# Minibinder for a Petrolisthes YEATS domain-containing protein

## Starting design

The target is a YEATS domain-containing protein from Petrolisthes, possibly one domain of the full protein. YEATS domains are best known as readers of acylated lysines on histones.

Target sequence: MSAKNVVVSLELGHRATVRKQRVGTDMYTHDWEIYIHGVCGSRVDAFIEKVIFTLHKSFPKPRRVLKSPPYRVCEKGYGSFTLPVEIYFRTTNPNDTRKTQIEYDLFLQNINCPPINNKRIEKFTFLKPSEEFKRLLLQGGGVSIVTFIVL

The starting design is a minibinder of 93 residues.

Starting sequence: MSLAEWLARKLRKLSKEEFRRFLRGEPIEMEVEVDGRRYRIRLEAEYDPETGEAIFTVAVSGVNGIEDELLAEADRLPDELKEVLREMIRELD

A model of the two together, with the target as the first chain:
């Protein structure tokens, strides 16, 4: 077995704050943002073509497509919801992974609670990426992983 | 000298106690410069003493524009390291 895999790491998270004052007939209680970016300053746009956040249907134009950093959506809301986050990778080779999808729980706090800052590291392993795609992954801070067995 | 050769020499310098800790899951992390190329390396092991089987994972990243060299060096790691690690496991008995 040889060095066939690359692992990349992305931070995926959201922030939410309770709005101190309502404006007009506006029913929104929170300001929030959802985002993806690289870990430790990695430039993940080297291997990411676009990120799509598909918001709840109640939002205008809920499918938010971001083709370059920052991969972030800022909105006003009043309810928690779960959304798919799609990440498209810069590859044309049919044997490479073209996209992945994450379900993200965008929860909001009660009105008497402090701001939310929720995040996690998502790791993606690319098995035997094509040479050109592998180069892009490494440029974006990817780590080459070699696993082998000894008896 | 290649990265793989450098790693093989580094592994051979481990004491038996250090290697036992590594086999129990204590990772080995290092930064190294070989021929002007800087690498960050993390080694992990999953060892089963009942079967004698070990799974080794080597994670390698380069610093600043050495992607081609990183690919070439990473491909050599299994061939260079298998015998060293097999010998070190055998010597624990």
């Amino acid at each position: 077995m040889s060095a066939k895999n690359v692992v990349v790491s992305l931070e995926l998270g959201h922030r939410a704050t309770v709005r101190k004052q309502r404006v007009g007939t506006d029913m929104y209680t929170h300001d929030w943002e959802i985002y993806i970016h690289g870990v430790c300053g990695s430039r993940v746009d080297a291997f990411i073509e676009k990120v799509i956040f598909t918001l709840h249907k109640s939002f205008p134009k809920p499918r938010r497509v971001l083709k370059s950093p920052p991969y972030r959506v800022c909105e006003k809301g009043y309810g928690s919801f779960t959304l798919p986050v799609e990440i498209y990778f810069r590859t044309t080779n049919p044997n490479d992974t073209r996209k992945t999808q994450i379900e993200y729980d965008l929860f909001l706090q009660n009105i008497n609670c402090p701001p939310i800052n929720n995040k996690r590291i998502e790791k993606f392993t690319f098995l035997k990426p094509s040479e050109e795609f592998k180069r892009l992954l490494l440029q974006g801070g990817g780590v080459s992983i070699v696993t082998f067995i000894v008896l | 000298m290649s990265l793989a050769e450098w790693l093989a020499r580094k592994l051979r310098k481990l004491s038996k106690e250090e290697f036992r800790r590594f086999l129990r899951g204590e990772p080995i992390e290092m930064e190294v410069e070989v021929d002007g190329r800087r690498y960050r390396i993390r080694l992990e092991a999953e060892y089963d003493p009942e079967t004698g089987e070990a799974i080794f994972t080597v994670a390698v990243s380069g610093v600043n524009g050495i992607e081609d060299e990183l690919l070439a060096e990473a491909d050599r790691l299994p061939d260079e390291l298998k015998e060293v690690l097999r010998e070190m496991i055998r010597e624990l008995d």

The structures and the changes in binding described on this page are all predicted; none has been measured.

The binder uses two elements, strand 3 and helix 3. Strand 3 runs along the target strand that spans Val143 to Ile149 and continues onto the loop residues Val150 and Leu151. Binder residues Ala54, Phe56, Val58 and Val60 hydrogen-bond through their backbones to the backbones of target Val150, Phe148, Val146 and Ser144. The side chain of binder Phe56 also rests on target Phe148 and Val150.

Helix 3 covers the same region from another side. Its Pro78, Leu81, Lys82 and Leu85 all touch target Phe148, which makes that aromatic residue the center of the contact. Nearer the start of the helix, binder Glu67 and Leu71 lie against target Leu138, and binder Asp68 forms a salt bridge with target Arg135. At the far end, binder Arg86 touches target Val150 and hydrogen-bonds to the backbone of target Leu151.

This design is the first incumbent. Each design below edits the incumbent of the moment.

## 1. L85S

This design carries the edit L85S in helix 3. Predicted affinity falls sharply, and the incumbent stays as it is.

In the incumbent, binder Leu85 lies against target Phe148, one greasy side chain on another. With serine there, the model no longer settles on a reliable placement for the binder, so no new contacts can be read. A likely reason is that serine, small and polar, is a poor replacement for leucine beside an aromatic residue.

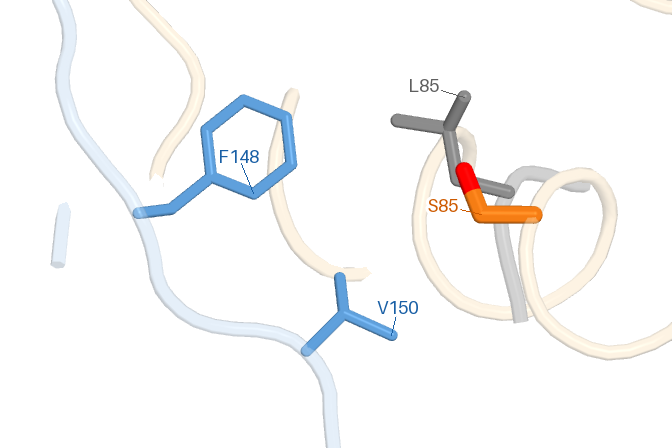
L85S beside target Phe148 and Val150, with the old side chain in gray, the new one in orange and the target's residues in blue. These views use one predicted model apiece and draw its polar contacts as dashes; the text follows the consensus of the predictions, so the two can differ.

## 2. L14M

The edit here is L14M, in a binder loop. The design is more likely to bind, by the model, and it becomes the incumbent, so Met14 is carried forward.

Neither Leu14 nor Met14 has a lasting contact with the target. Both are hydrophobic, and methionine is the more flexible. The one change at the interface is elsewhere: binder Pro78, in helix 3, now also touches target Ser2. The contacts do not show how an edit at position 14 leads to that, or whether it accounts for the gain.

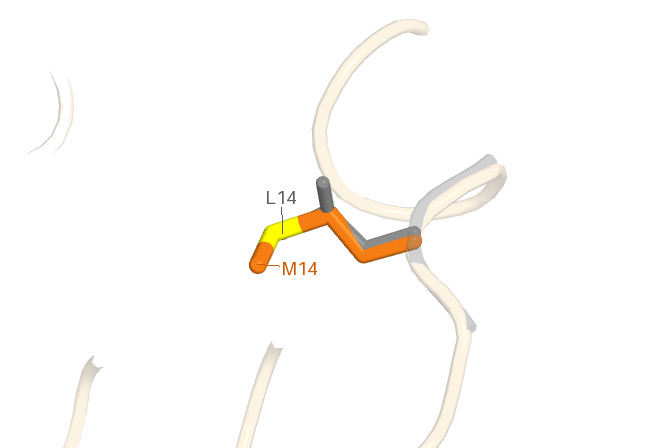
L14M, at a position with no target residue close enough to be drawn.

## 3. R37E

R37E swaps a positive side chain for a negative one in strand 2 of the binder. The edit is computed to be strongly unfavorable, and the incumbent is retained.

Position 37 has no lasting target contact with either residue, yet the interface changes at a distance. Binder Asp68 loses its salt bridge with target Arg135, Glu67 leaves target Gln139, and Leu70 leaves target Leu138. In exchange, binder Thr57 touches target Ile145, while Leu71 and Asp75 come up against target Lys4. The reversed charge may disturb how the binder holds its own shape, but the contacts alone cannot confirm that.

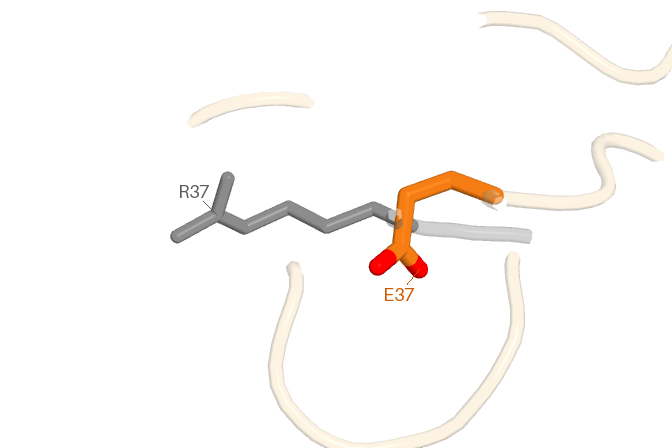
R37E, at a position with no target residue close enough to be drawn.

## 4. D75Y

This design makes the edit D75Y in helix 3. It is far less likely to bind, by the model, and the incumbent is unchanged.

In the incumbent, binder Asp75 forms a salt bridge with target Lys4. Tyrosine is large and aromatic but carries no negative charge, so it cannot replace that pairing. The predicted placement becomes unreliable, and Tyr75 has no contacts that can be trusted. Losing the charge match with Lys4 is the probable cause, though the added bulk may contribute.

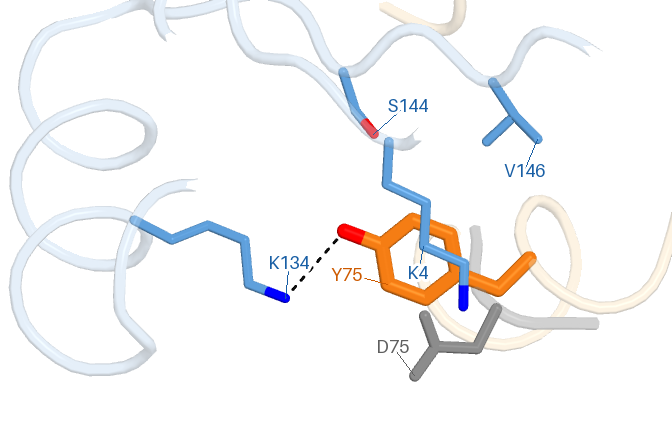
D75Y beside target Lys4, Lys134, Ser144 and Val146.

## 5. E67T and L70S

Two edits in helix 3 come together here, E67T and L70S. The pair is expected to hurt binding badly, so neither edit is carried forward.

In the incumbent, binder Glu67 lies along target Leu138 and Gln139, and binder Leu70 also covers Leu138. Thr67 and Ser70 are both shorter, and neither holds a lasting contact with the target. Binder Leu81 also comes away from target Phe148, and binder Asp75 now sits near target Glu131, another negative charge. New contacts from binder Val58 to Phe148 and from binder Ile66 to Leu138 do not make up for this in the prediction. The lost reach toward Leu138 plausibly matters, but the design cannot say which edit costs more.

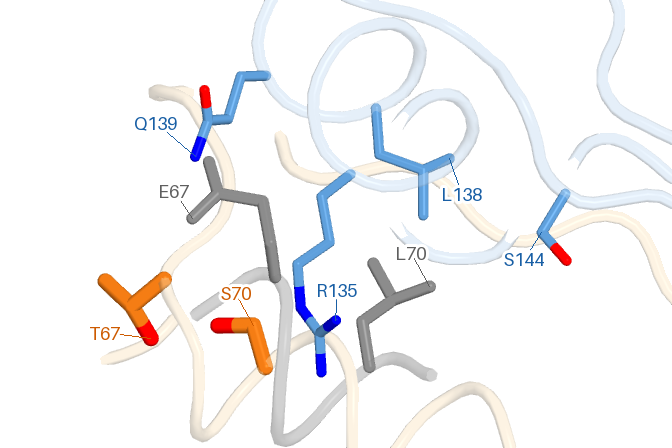
E67T and L70S beside target Arg135, Leu138, Gln139 and Ser144.

## 6. N64Q

N64Q lengthens a polar side chain in the loop just before helix 3. Predicted affinity rises, and this design takes over as the incumbent, with Gln64 joining Met14.

Binder Asn64 only grazes target Gln139. Gln64 grazes the same residue and also comes near target Arg43. The extra length may let this uncharged polar group meet more of the target's polar edge. Both contacts are light, however, so they explain the gain only in part.

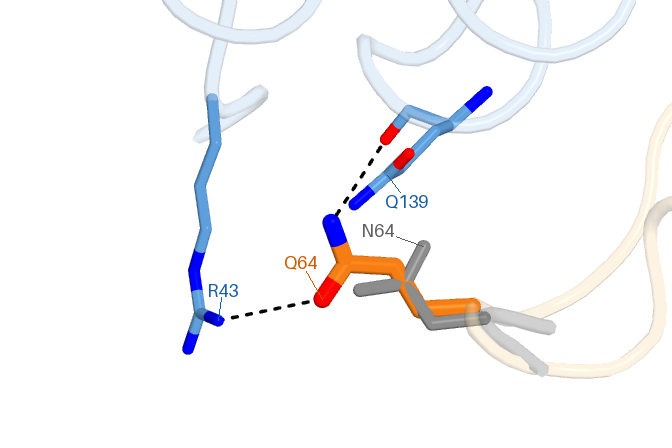
N64Q beside target Arg43 and Gln139.

## 7. A54V

The edit is A54V, in strand 3. It is computed to be highly unfavorable, and the incumbent stays in place.

The result is not obvious from position 54 itself. Ala54 hydrogen-bonds through its backbone to target Val150; Val54 keeps that bond, adds one to target Leu151, and rests its side chain on Leu151 as well. But the whole binder settles differently on the target. Binder Glu53 leaves target Ile149, Glu67 leaves Gln139, and Leu71 leaves Lys134. Binder Asp68 gains a salt bridge with target Lys134 but also sits near the negative target Glu131. The loss therefore seems to come from the changed placement, not from a lack of local contact.

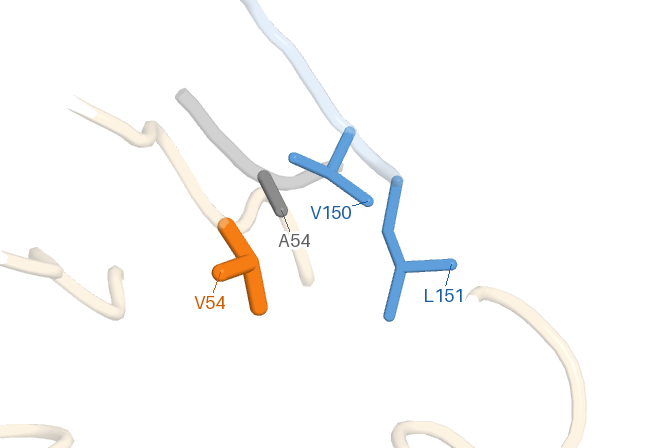
A54V beside target Val150 and Leu151.

## 8. F56I and S61F

This design combines F56I and S61F, both in strand 3. Together they make binding much less likely, by the model, and the incumbent keeps Phe56 and Ser61.

Ile56 retains the backbone hydrogen bond to target Phe148 and still touches that side chain, but it no longer reaches target Val150. Phe61 lies against target Val143, as Ser61 did, so the larger ring adds no new partner there. In helix 3, binder Glu67, Leu71 and Arg86 lose contacts with target Gln139, Lys134 and Val150, while Leu85 gains Val150 and Asp75 comes against Lys4. Isoleucine's smaller, non-aromatic side chain may be part of the problem, but the two edits are not separated.

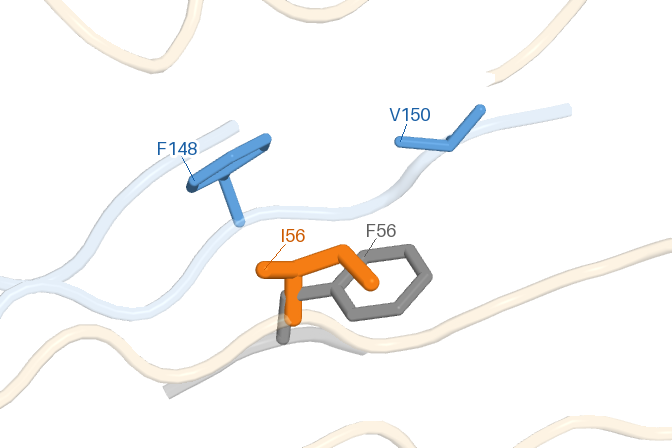
F56I beside target Phe148 and Val150.

## 9. K82A

K82A trims a long, charged side chain in helix 3 to a methyl group. Predicted affinity is essentially unchanged, and the incumbent remains, with Lys82.

Binder Lys82 lies against target Phe148. Ala82 only skims Phe148 and Val150. Since most of that contact can go without a predicted penalty, the lysine probably contributes little to binding.

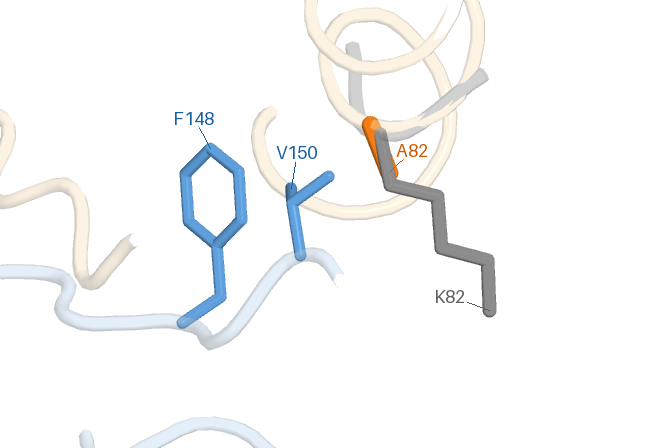
K82A beside target Phe148 and Val150.

## 10. A54L and I89W

Here A54L in strand 3 is paired with I89W near the end of helix 3. The pair is expected to help, and the design becomes the incumbent, carrying both edits forward.

Leu54 keeps the backbone hydrogen bond to target Val150 and adds side-chain contact with Val150 and Leu151. Binder Ile89 had only a faint touch on Val150, whereas Trp89 lies firmly on Leu151. Nearby, binder Leu85 now reaches Val150, and the Arg86 side chain hydrogen-bonds to the Val150 backbone. Binder Leu71 gains target Arg135, while Phe56 gives up Val150. More hydrophobic cover over Val150 and Leu151 is a reasonable explanation, but the share due to each edit is unknown.

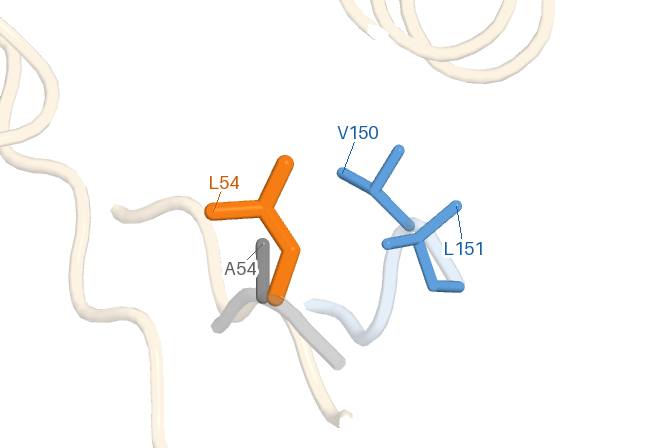
A54L beside target Val150 and Leu151.

## 11. G52A

The edit G52A adds a single methyl group in strand 3. The model sees no real difference in binding, and the incumbent is kept with Gly52.

Binder Gly52 sits at the margin of the interface, with only a slight touch on target Leu151. Ala52 has the same slight touch. With so little changed, a neutral prediction is unsurprising.

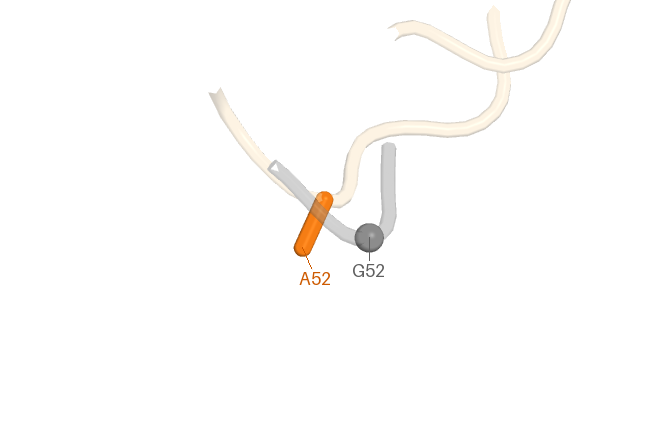
G52A, with no target residue close enough to be drawn.

## 12. F56V and P78F

This design joins F56V in strand 3 with P78F in helix 3. Predicted affinity drops steeply, and neither edit enters the incumbent.

Binder Phe56 lies on target Phe148 and bonds to its backbone; binder Pro78 touches target Ser2, Val146 and Phe148. With both replaced, the model gives no dependable placement, so the new contacts are unknown. Valine offers less surface to Phe148, and phenylalanine may be too bulky where proline sat. Either could be responsible.

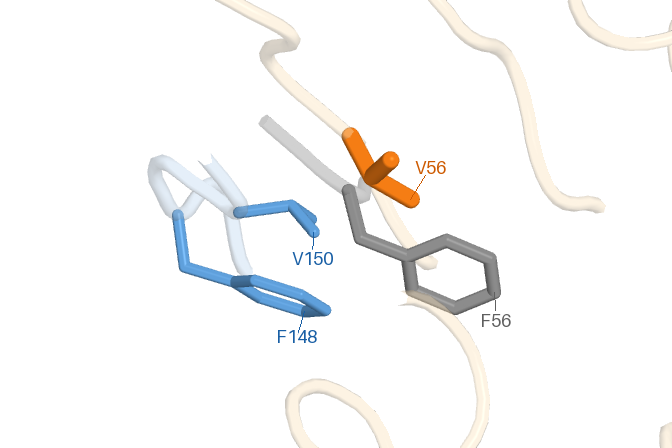
F56V beside target Phe148 and Val150.

## 13. D75A

D75A removes the acidic group from position 75 of helix 3. The edit is expected to hurt severely, and the incumbent retains Asp75.

The salt bridge from binder Asp75 to target Lys4 disappears. Ala75 merely brushes target Met1 and Val146, and binder Leu71 loses its contact with target Arg135. Alanine is small where tyrosine was large, yet both are predicted to be much worse. What they share is the missing negative charge, which is the likeliest reason.

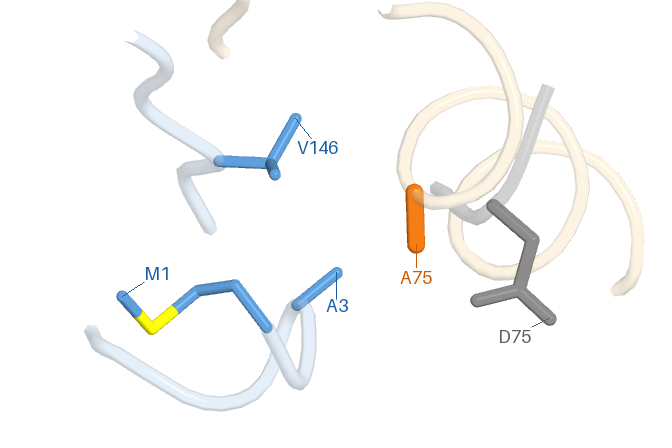
D75A beside target Met1, Ala3 and Val146, with the old binder laid onto the new pose.

## 14. E53K and P78A

The edits are E53K in strand 3 and P78A in helix 3. The combination is computed to be very unfavorable, and the incumbent is left untouched.

Binder Glu53 has only faint contact with target Ile149 and Leu151, while Pro78 touches target Ser2, Val146 and Phe148. The edited design has no trustworthy placement, so neither Lys53 nor Ala78 can be assigned contacts. Alanine covers less surface than proline, and lysine reverses a charge. The result does not show which matters more.

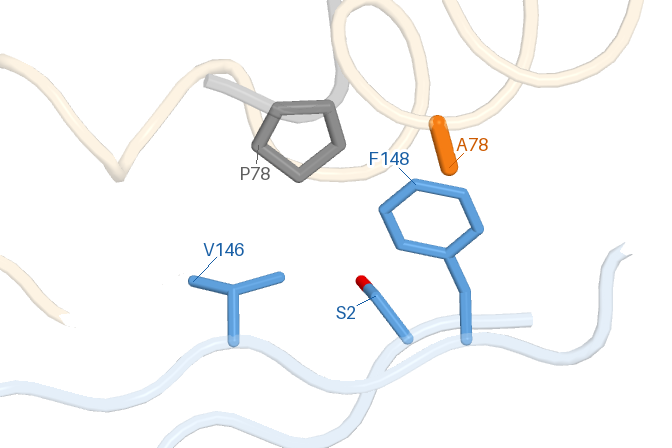
P78A beside target Ser2, Val146 and Phe148.

## 15. L81M

L81M exchanges one hydrophobic side chain for another in helix 3. The design is much less likely to bind, by the model, and the incumbent stands.

Met81 still lies against target Phe148, as Leu81 does, but the binder moves on the target. Binder Glu67 loses target Leu138 and Gln139, and Asp68 loses its salt bridge with Arg135. Gains in strand 3, including contact from binder Phe56 to target Val150 and from Thr57 to Ile145, do not offset this in the prediction. The local contact does not explain why so mild an edit has such an effect; the lost helix contacts are the visible difference.

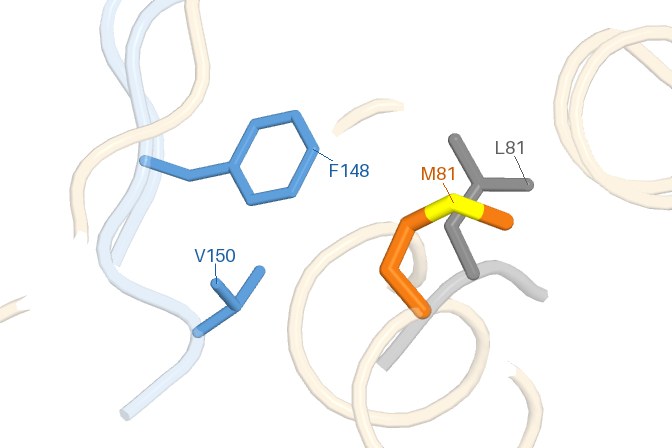
L81M beside target Phe148 and Val150, with the old binder laid onto the new pose.

## Best design

The best design is the one reached with A54L and I89W. It carries L14M, N64Q, A54L and I89W, and is predicted to bind far better than the starting design.

Final sequence: MSLAEWLARKLRKMSKEEFRRFLRGEPIEMEVEVDGRRYRIRLEAEYDPETGELIFTVAVSGVQGIEDELLAEADRLPDELKEVLREMWRELD

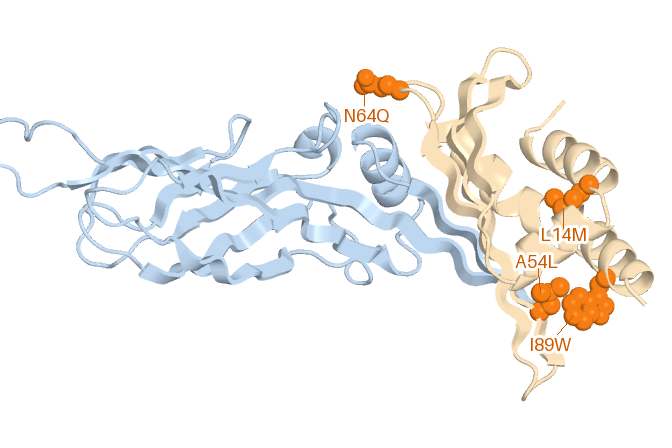
The whole final complex, with the target in pale blue, the binder in pale orange, and the side chains that differ from the start as orange spheres.

## What this target wants from a binder

The predictions favor a strand that pairs with target residues Ser144 to Val150, backed by a helix that covers target Phe148. On the helix, position 85 needs a greasy side chain, and leucine at 81 is preferred even over methionine. Phe56 and Pro78 look worth keeping, though each was only changed alongside another edit.

Position 75 needs a negative charge to meet target Lys4; both uncharged replacements are predicted to fail. Binder Asp68 plays a similar part opposite target Arg135, although it was never edited itself. Glu67 and Leu70 together appear to matter for covering target Leu138 and Gln139.

Near target Val150 and Leu151, larger hydrophobic side chains can help, as with Leu54 and Trp89 together. Size alone is no guide, since valine at 54 is predicted to be much worse. Positions 52 and 82 tolerate alanine and offer room for change.

The main things to avoid are small polar residues in the greasy contacts, loss of the acid at 75, and edits that shift the binder's placement. Positions away from the target also count: glutamate at 37 is predicted to do great harm, and methionine at 14 to help, without either touching the target.